# Designing a nanobody against RaiA

The target is the bacterial ribosome-associated translation inhibitor RaiA.

Target sequence: MKLTITSRHFKAGEELESLVREALEHVRSFHDGVIGADVVLERANNACSAEFVLKLNGKTLVAKETAEDFFKAIHGAREALVRQIRKLKTKEQRWER

Starting nanobody, numbered sequentially along the chain: QVQLVESGGGLVQAGGSLRLSCAASRRIDNIAAMAWFRQAPGKEREFVAKIYWFAGITTYGDSVKGRFTISRDKGKNTVYLQMDSLKPEDTAVYYCAASEHFPFSVSPETFDYWGQGTQVTVSS

Backbone model:
Amino acid sequence: MKLTITSRHFKAGEELESLVREALEHVRSFHDGVIGADVVLERANNACSAEFVLKLNGKTLVAKETAEDFFKAIHGAREALVRQIRKLKTKEQRWER
Amino acid sequence: QVQLVESGGGLVQAGGSLRLSCAASRRIDNIAAMAWFRQAPGKEREFVAKIYWFAGITTYGDSVKGRFTISRDKGKNTVYLQMDSLKPEDTAVYYCAASEHFPFSVSPETFDYWGQGTQVTVSS
């Protein structure tokens, strides 16, 4: 899987990058068509945001979450992506049959 | 509702090896990480190793880095700890732990499920 992590206005440590990778591998476990992701992490005052741009064959899914810390922001973005993937797989199954 | 069951503990001479296993009683759907902790008599639980469940990314305590290896088998809901070059100071009860949330620290309170522990004794 091709992954880009961008940190705006701060330096992401190894633990934070590991969380992003774990979230994406969890999302990828729901759809084998995931080919890559662009992730932007941003800290501003007391807020942390995580934006995931997930690339599938011919499609893009986007989730952005803002929370009090990056653990919650990344967790929320992962959950939003999983919801979108489940919805996408339901459409794909109906279309293929 | 989920039970973690450790095995593989025992008595070993210094310089020896042991492999611990921890099986979950059923699949934990939202598992984020599994870990090993240890507790020697009269001491607090000490972080040993952690593995993120899906990516397999590992973190080790400084005292075991280079000697211990955590791994997992997702199909068997099992985490392992390979312990090499064992020292008497590795003597402790080893506990398996799991979390359904991203653990923001390596403190015991960030883990939701715990095993009963397995004794490891390293003689000189």

All structures here are modeled, and every verdict on binding is a prediction drawn from those models, not a measurement.

## CDR2 and its neighboring loops

What happens when the nanobody takes D29N in CDR1 and F54S in CDR2? Predicted binding is much weaker, and the mutant has no reliable pose. Asp29 only grazes RaiA's His26, whereas Phe54 lies along a target helix, against Glu22, Glu25, His26 and Ser29. Serine is too small to cover that stretch, which makes it the likelier cause, though the swaps are not separated.

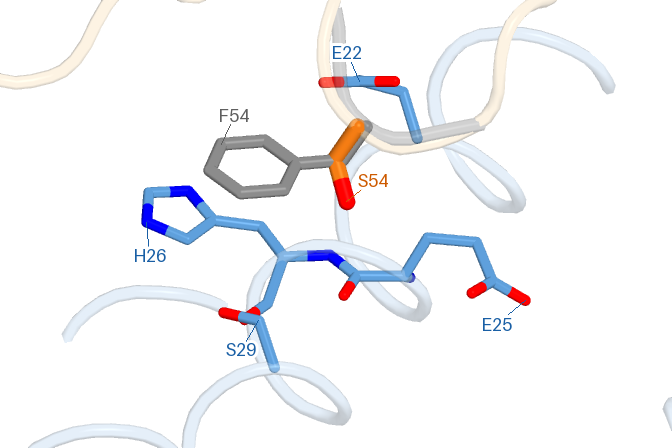
F54S near target Glu22, Glu25, His26 and Ser29, with the mutant laid onto the earlier pose, the old side chain gray, the new one orange and the target's residues blue. These views use one predicted model apiece and draw its polar contacts as dashes; some don't hold up in repeat predictions, and the text doesn't count them.

How does the starting design respond to A32S/F104I, in CDR1 and CDR3? This mutant outperforms it in silico and becomes the working design. Position 32 brushes the target's Glu22 as either alanine or serine. Phe104 rests against the target's Phe71, while Ile104 finds no lasting contact. The contacts do not explain the gain, and neither swap can claim it alone.

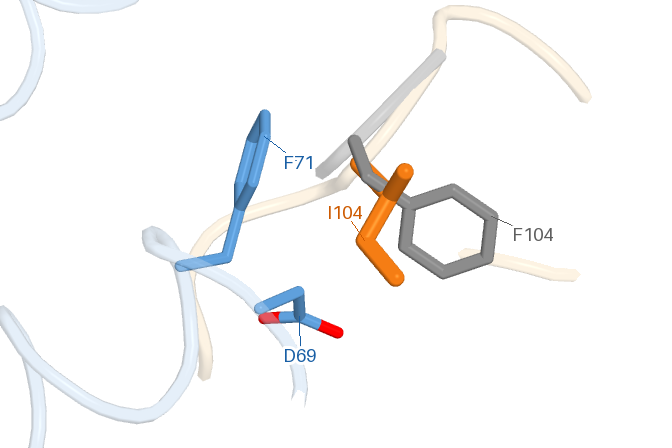
F104I beside target Asp69 and Phe71.

What does Y52L do in CDR2? Predicted binding is essentially unchanged, so Tyr52 stays. Leucine gives up tyrosine's hydrogen bond and packing with RaiA's Glu15 but still sits against Ser18, Leu19 and Glu22. That suggests nonpolar bulk against the helix matters more than the hydroxyl.

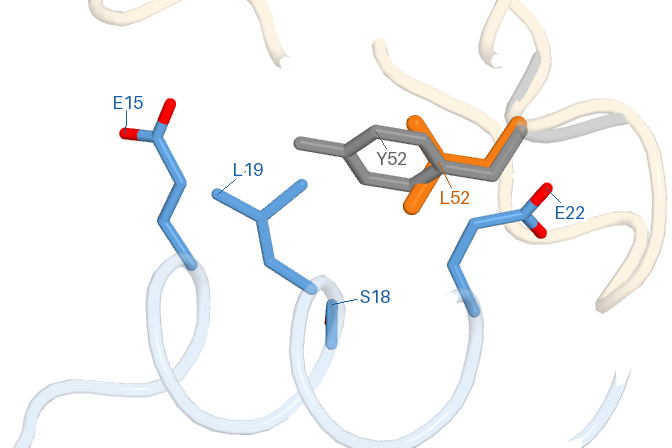
Y52L with target Glu15, Ser18, Leu19 and Glu22.

How does S32G/I57L fare? The calculation strongly disfavors it and yields no trustworthy pose. In the working design, Ser32 just reaches the target's Glu22, and Ile57 in CDR2 leans on Ser18 and Arg21. Glycine may loosen CDR1, or leucine's different branching may fit the helix poorly, but the pair cannot tell us which.

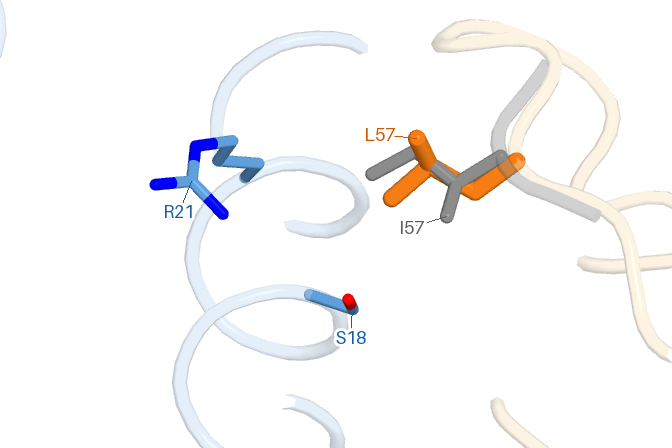
I57L next to target Ser18 and Arg21.

What about Y52T, a small polar side chain in place of the ring? Predicted binding is reduced. Threonine touches RaiA's Glu22 and hydrogen bonds to it, but loses Glu15, Ser18 and Leu19. Since leucine also loses Glu15 at no evident cost, the missing cover over Ser18 and Leu19 is the probable reason.

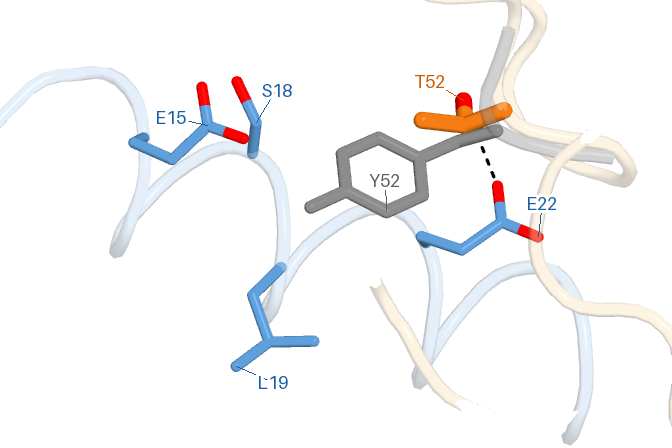
Y52T with target Glu15, Ser18, Leu19 and Glu22.

Does the added hydroxyl of F54Y matter? Predicted binding stays about level, and Phe54 is retained. Tyrosine covers the same target residues, Glu22, Glu25, His26 and Ser29, and keeps the backbone hydrogen bond to Glu22. The ring appears to do the work, lying on the carbon portions of these polar side chains.

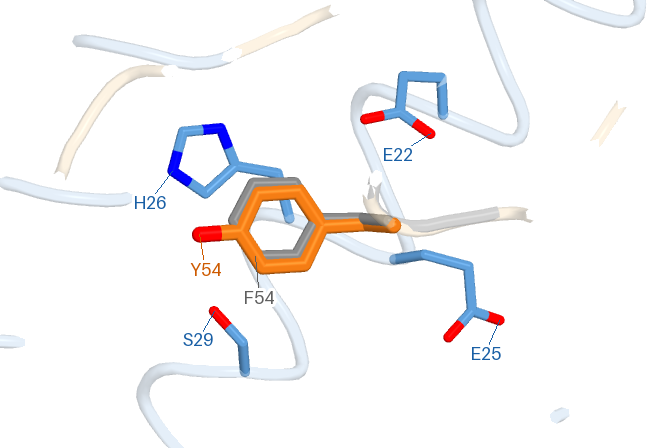
F54Y against target Glu22, Glu25, His26 and Ser29.

## CDR3 and the CDR1 rim

What follows from P103S in CDR3? Predicted binding is stronger, and the swap joins the working design. The residue itself does little, trading a glancing touch on RaiA's Phe71 for one on Leu19. Its neighbors change more: Phe102 gains the target's Arg78, and Ile104 now packs against Glu15 and Leu19.

Meanwhile, the nanobody's Lys50 loses its salt bridge to Glu15, and Tyr52 stops packing on that residue. Removing proline's backbone constraint may let CDR3 settle against the target, with new packing that outweighs the lost charge pair.

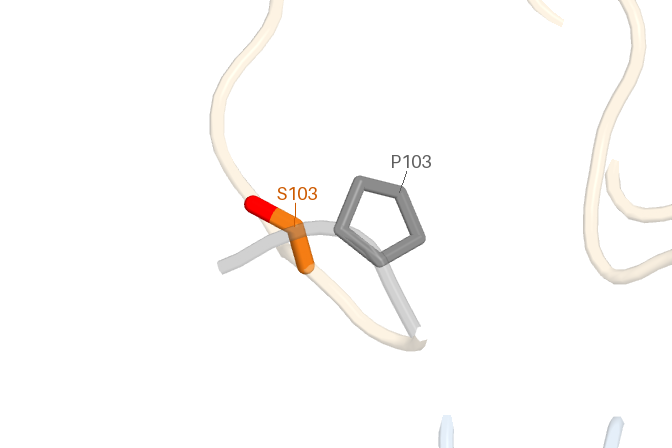
P103S, with no target residue close enough to be drawn.

Where does N30G/F102P lead? It underperforms in silico. Phe102 reaches both target helices, touching Leu19 and Ala23 on one and Ile74, His75 and Arg78 on the other, while proline keeps only His75. In CDR1, Asn30 skims the target's His26, Arg78 and Glu79, and glycine skims just His26. Losing the ring from a largely hydrophobic patch is the more plausible cause, though it is not isolated here.

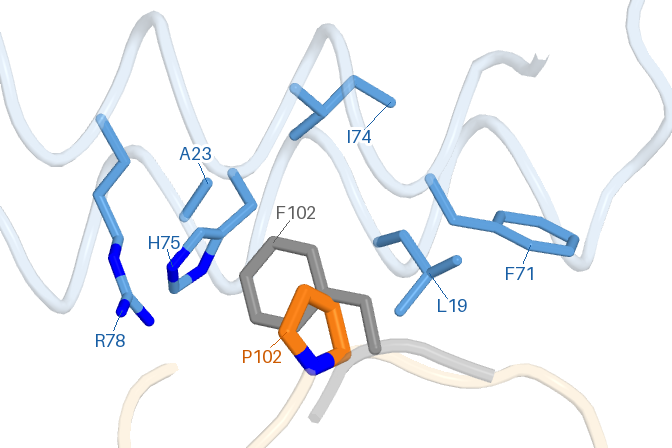
F102P among target Leu19, Ala23, Phe71, Ile74, His75 and Arg78.

And if the CDR1 swap takes another CDR3 partner, as N30G/H101M? Predicted binding is far weaker. Met101 packs against RaiA's His75, where His101 has no persistent contact, and Gly30 again only grazes His26. Over in CDR2, Trp53 loses its backbone hydrogen bond to the target's Glu22. The new contact may come at the price of a poorer fit elsewhere.

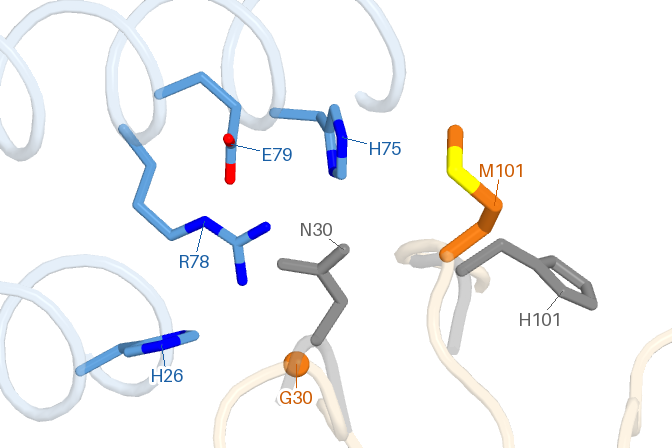
N30G/H101M with target His26, His75, Arg78 and Glu79.

What does N30G/F54Y give? The calculation sees little difference, and the working design stands. Tyr54 again reproduces phenylalanine's contacts, while Gly30 lightly touches the target's His26 and Arg78. Glycine at 30 therefore seems tolerable, at least in this company.

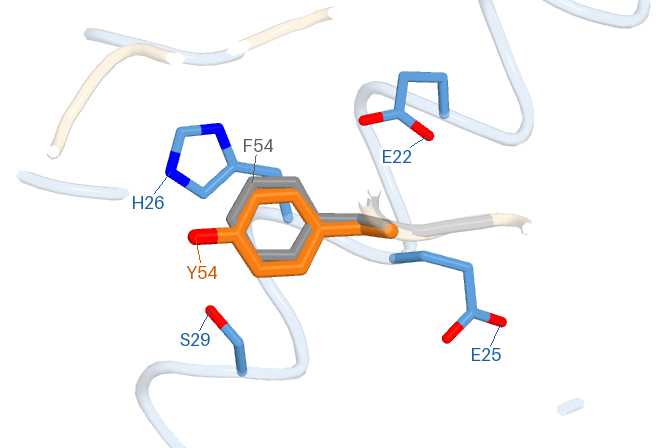
F54Y, from N30G/F54Y, with target Glu22, Glu25, His26 and Ser29.

What comes of enlarging neighboring CDR3 side chains with S103I/I104Y? The mutant is disfavored by the calculation. Ile103 only brushes RaiA's Glu15, Leu19 and Phe71. Tyr104 keeps Leu19 and Phe71 but gives up isoleucine's packing on Glu15. The nanobody's Lys50 regains its salt bridge to Glu15, yet that does not rescue the result. The extra bulk may disturb how the loop sits.

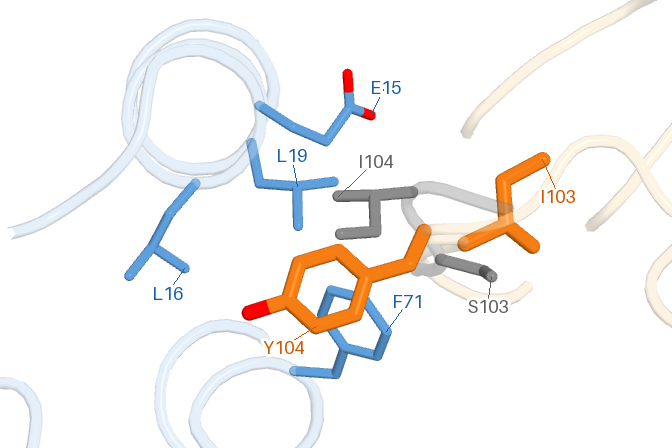
S103I/I104Y with target Glu15, Leu16, Leu19 and Phe71.

What does H101M do by itself? Predicted binding is reduced. Neither histidine nor methionine holds a steady target contact here, but Ala55 in CDR2 loses its packing on RaiA's Arg21. Both Met101 mutants lose a CDR2 contact, so His101 may help position the loops indirectly.

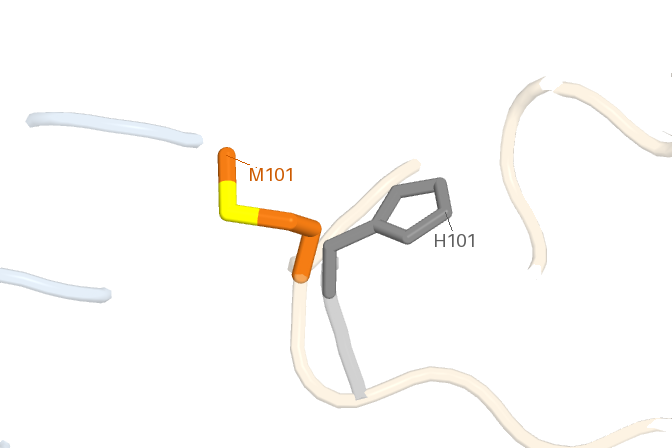
H101M, with no target residue near enough to be shown.

## Position 52 and CDR1

How does Y52W/F54S, one larger and one smaller CDR2 side chain, turn out? It underperforms badly in silico, with no dependable pose. The working design has Tyr52 on the target's Ser18, Leu19 and Glu22, and Phe54 farther along that helix. Tryptophan could crowd the site, but this mutant also shares Ser54 with the earlier one that lost its pose, which again casts suspicion on removing the ring.

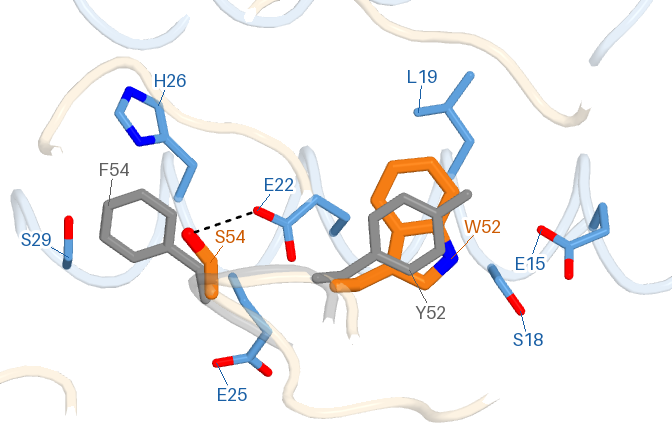
Y52W/F54S with target Glu15, Ser18, Leu19, Glu22, Glu25, His26 and Ser29.

What happens when two familiar swaps meet in N30G/Y52L? Predicted binding is improved, and both are carried forward. Leu52 packs on RaiA's Ser18, Leu19 and Glu22, just as Tyr52 does, while Gly30 drops asparagine's faint contacts.

Y52L alone made little difference earlier, when tyrosine still had a hydrogen bond to Glu15 to lose. With that bond already gone, leucine may be the better fit. Gly30 could contribute too, and the contacts do not settle the matter.

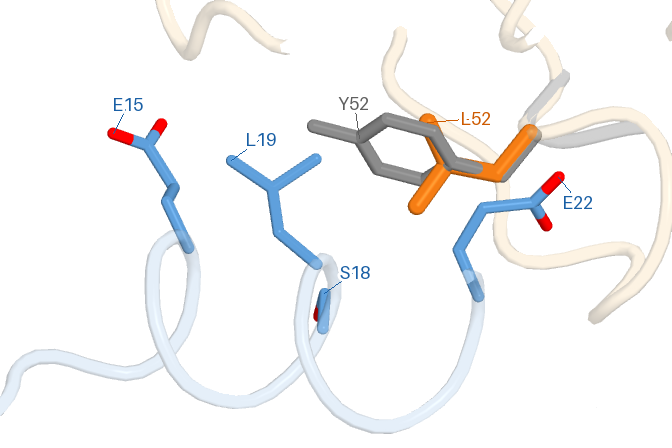
Y52L, from N30G/Y52L, with target Glu15, Ser18, Leu19 and Glu22.

What is the effect of one more methyl group in CDR1, through S32T? The calculation favors it, and Thr32 enters the working design. Serine grazes the target's Glu22, and threonine grazes Arg78 as well. Its branched side chain may fill a little space or steady the loop, although such light contacts are only a partial explanation.

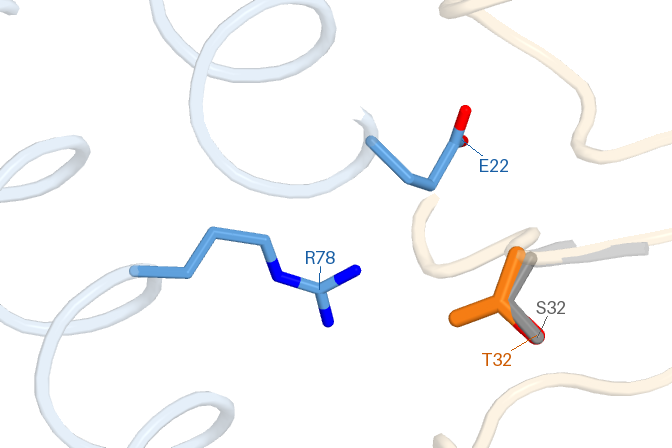
S32T near target Glu22 and Arg78.

## The contacts along both helices

What do two phenylalanines do in I31F/I104F? Predicted binding falls sharply. In CDR1, Ile31 lightly touches RaiA's Glu22, His26 and Arg78, while Phe31 reaches only Glu22. Phe104 keeps isoleucine's contacts with Glu15, Leu19 and Phe71 and even adds Leu16, so touching more of the target is no guarantee of a better prediction. Either ring could be too bulky for its place.

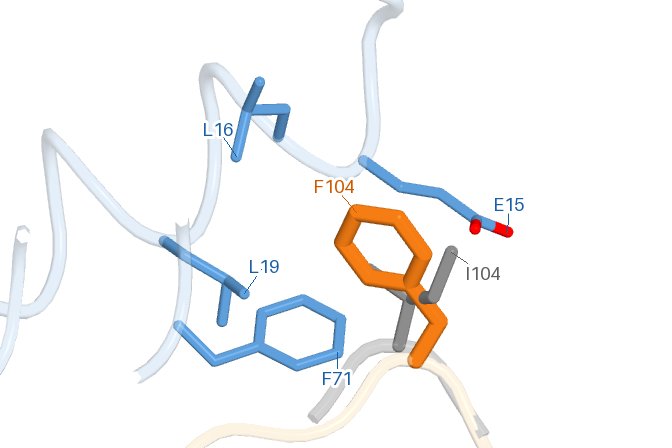
I104F with target Glu15, Leu16, Leu19 and Phe71.

How do the polar replacements in F54K/I104T perform? Predicted binding is much weaker, and the model finds no convincing pose. Lysine might seem a match for the target's Glu22 and Glu25, but it lacks the flat face that Phe54 lays on them. Threonine offers less nonpolar surface than Ile104 to Leu19 and Phe71. Both changes probably cost packing, in unknown shares.

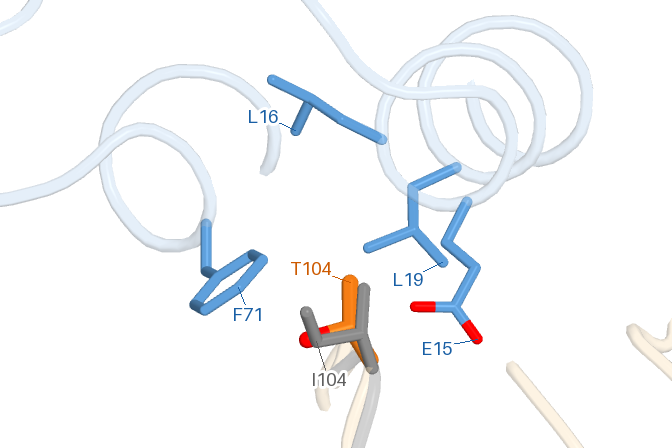
I104T with target Glu15, Leu16, Leu19 and Phe71, the mutant laid onto the earlier design's pose.

What changes with F102I, which keeps the position hydrophobic? It underperforms the working design in silico. Isoleucine holds on to RaiA's Leu19, Phe71, Ile74 and His75 but loses Glu22, Ala23 and Arg78. Together with the proline mutant, this suggests the site needs the reach of a ring as well as a greasy surface.

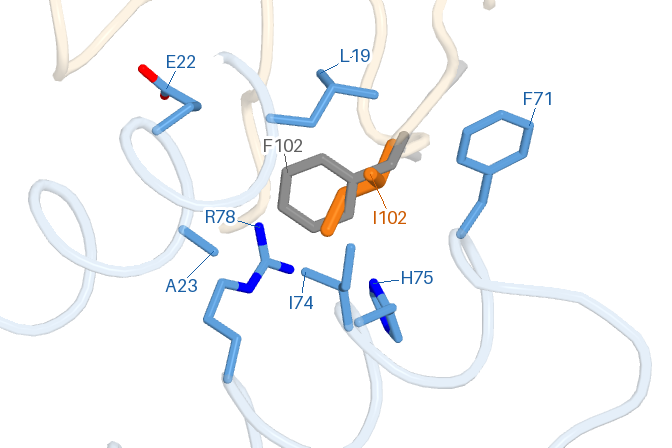
F102I among target Leu19, Glu22, Ala23, Phe71, Ile74, His75 and Arg78.

What about the valine pair I31V/A55V? Predicted binding is weaker, so neither swap is kept. Val31 has the same light contacts as isoleucine. In CDR2, Val55 preserves alanine's packing on the target's Arg21 and Glu22 and its backbone hydrogen bond to Glu22, and adds Glu25. The contacts offer no clear reason for the decline.

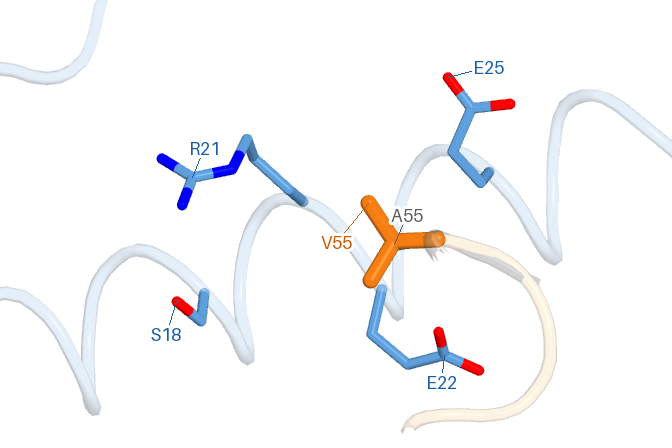
A55V with target Ser18, Arg21, Glu22 and Glu25.

## The whole interface

The best design is the one reached with S32T, which differs from the start by N30G/A32T/Y52L/P103S/F104I. Its predicted binding is far stronger than the starting nanobody's, and its interface is modeled with confidence.

Final sequence: QVQLVESGGGLVQAGGSLRLSCAASRRIDGITAMAWFRQAPGKEREFVAKILWFAGITTYGDSVKGRFTISRDKGKNTVYLQMDSLKPEDTAVYYCAASEHFSISVSPETFDYWGQGTQVTVSS

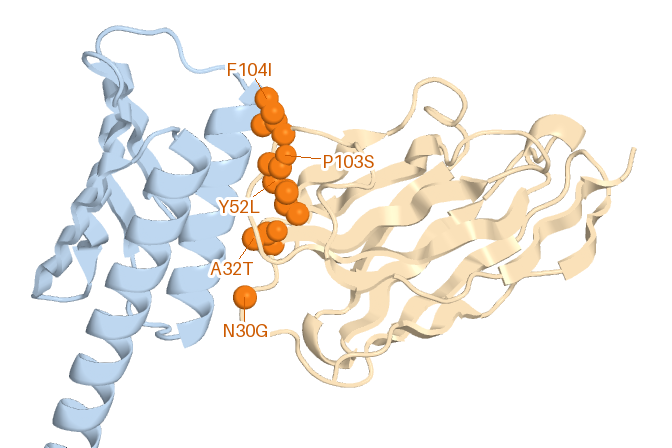
The final complex, with the target pale blue, the nanobody pale orange and the side chains that differ from the start as orange spheres.

Against RaiA, the predictions favor close packing on two helices. In CDR2, they prefer an aromatic ring at 54, phenylalanine or tyrosine, over the target's Glu22, Glu25, His26 and Ser29. Position 52 needs enough nonpolar bulk to cover Ser18 and Leu19, which leucine supplies. The backbones of Trp53, Phe54 and Ala55 hydrogen bond to the target's Glu22, while Ile57 rests on Ser18 and Arg21.

In CDR3, they favor Phe102 spanning the helices, from the target's Leu19 and Ala23 to Phe71, Ile74, His75 and Arg78. Serine is preferred to proline at 103, and the best design has a medium-sized aliphatic residue, Ile104, on the target's Glu15, Leu19 and Phe71. At the CDR1 rim, threonine does better than serine at 32.

The calculation disfavors threonine at 52, isoleucine at 102 and methionine in place of His101. Removing the ring at 54, or putting a ring or threonine in place of Ile104, also looks unwise, though those swaps were only tried in pairs. A salt bridge to RaiA's Glu15 appears dispensable, and in these models is not worth pursuing at the expense of packing.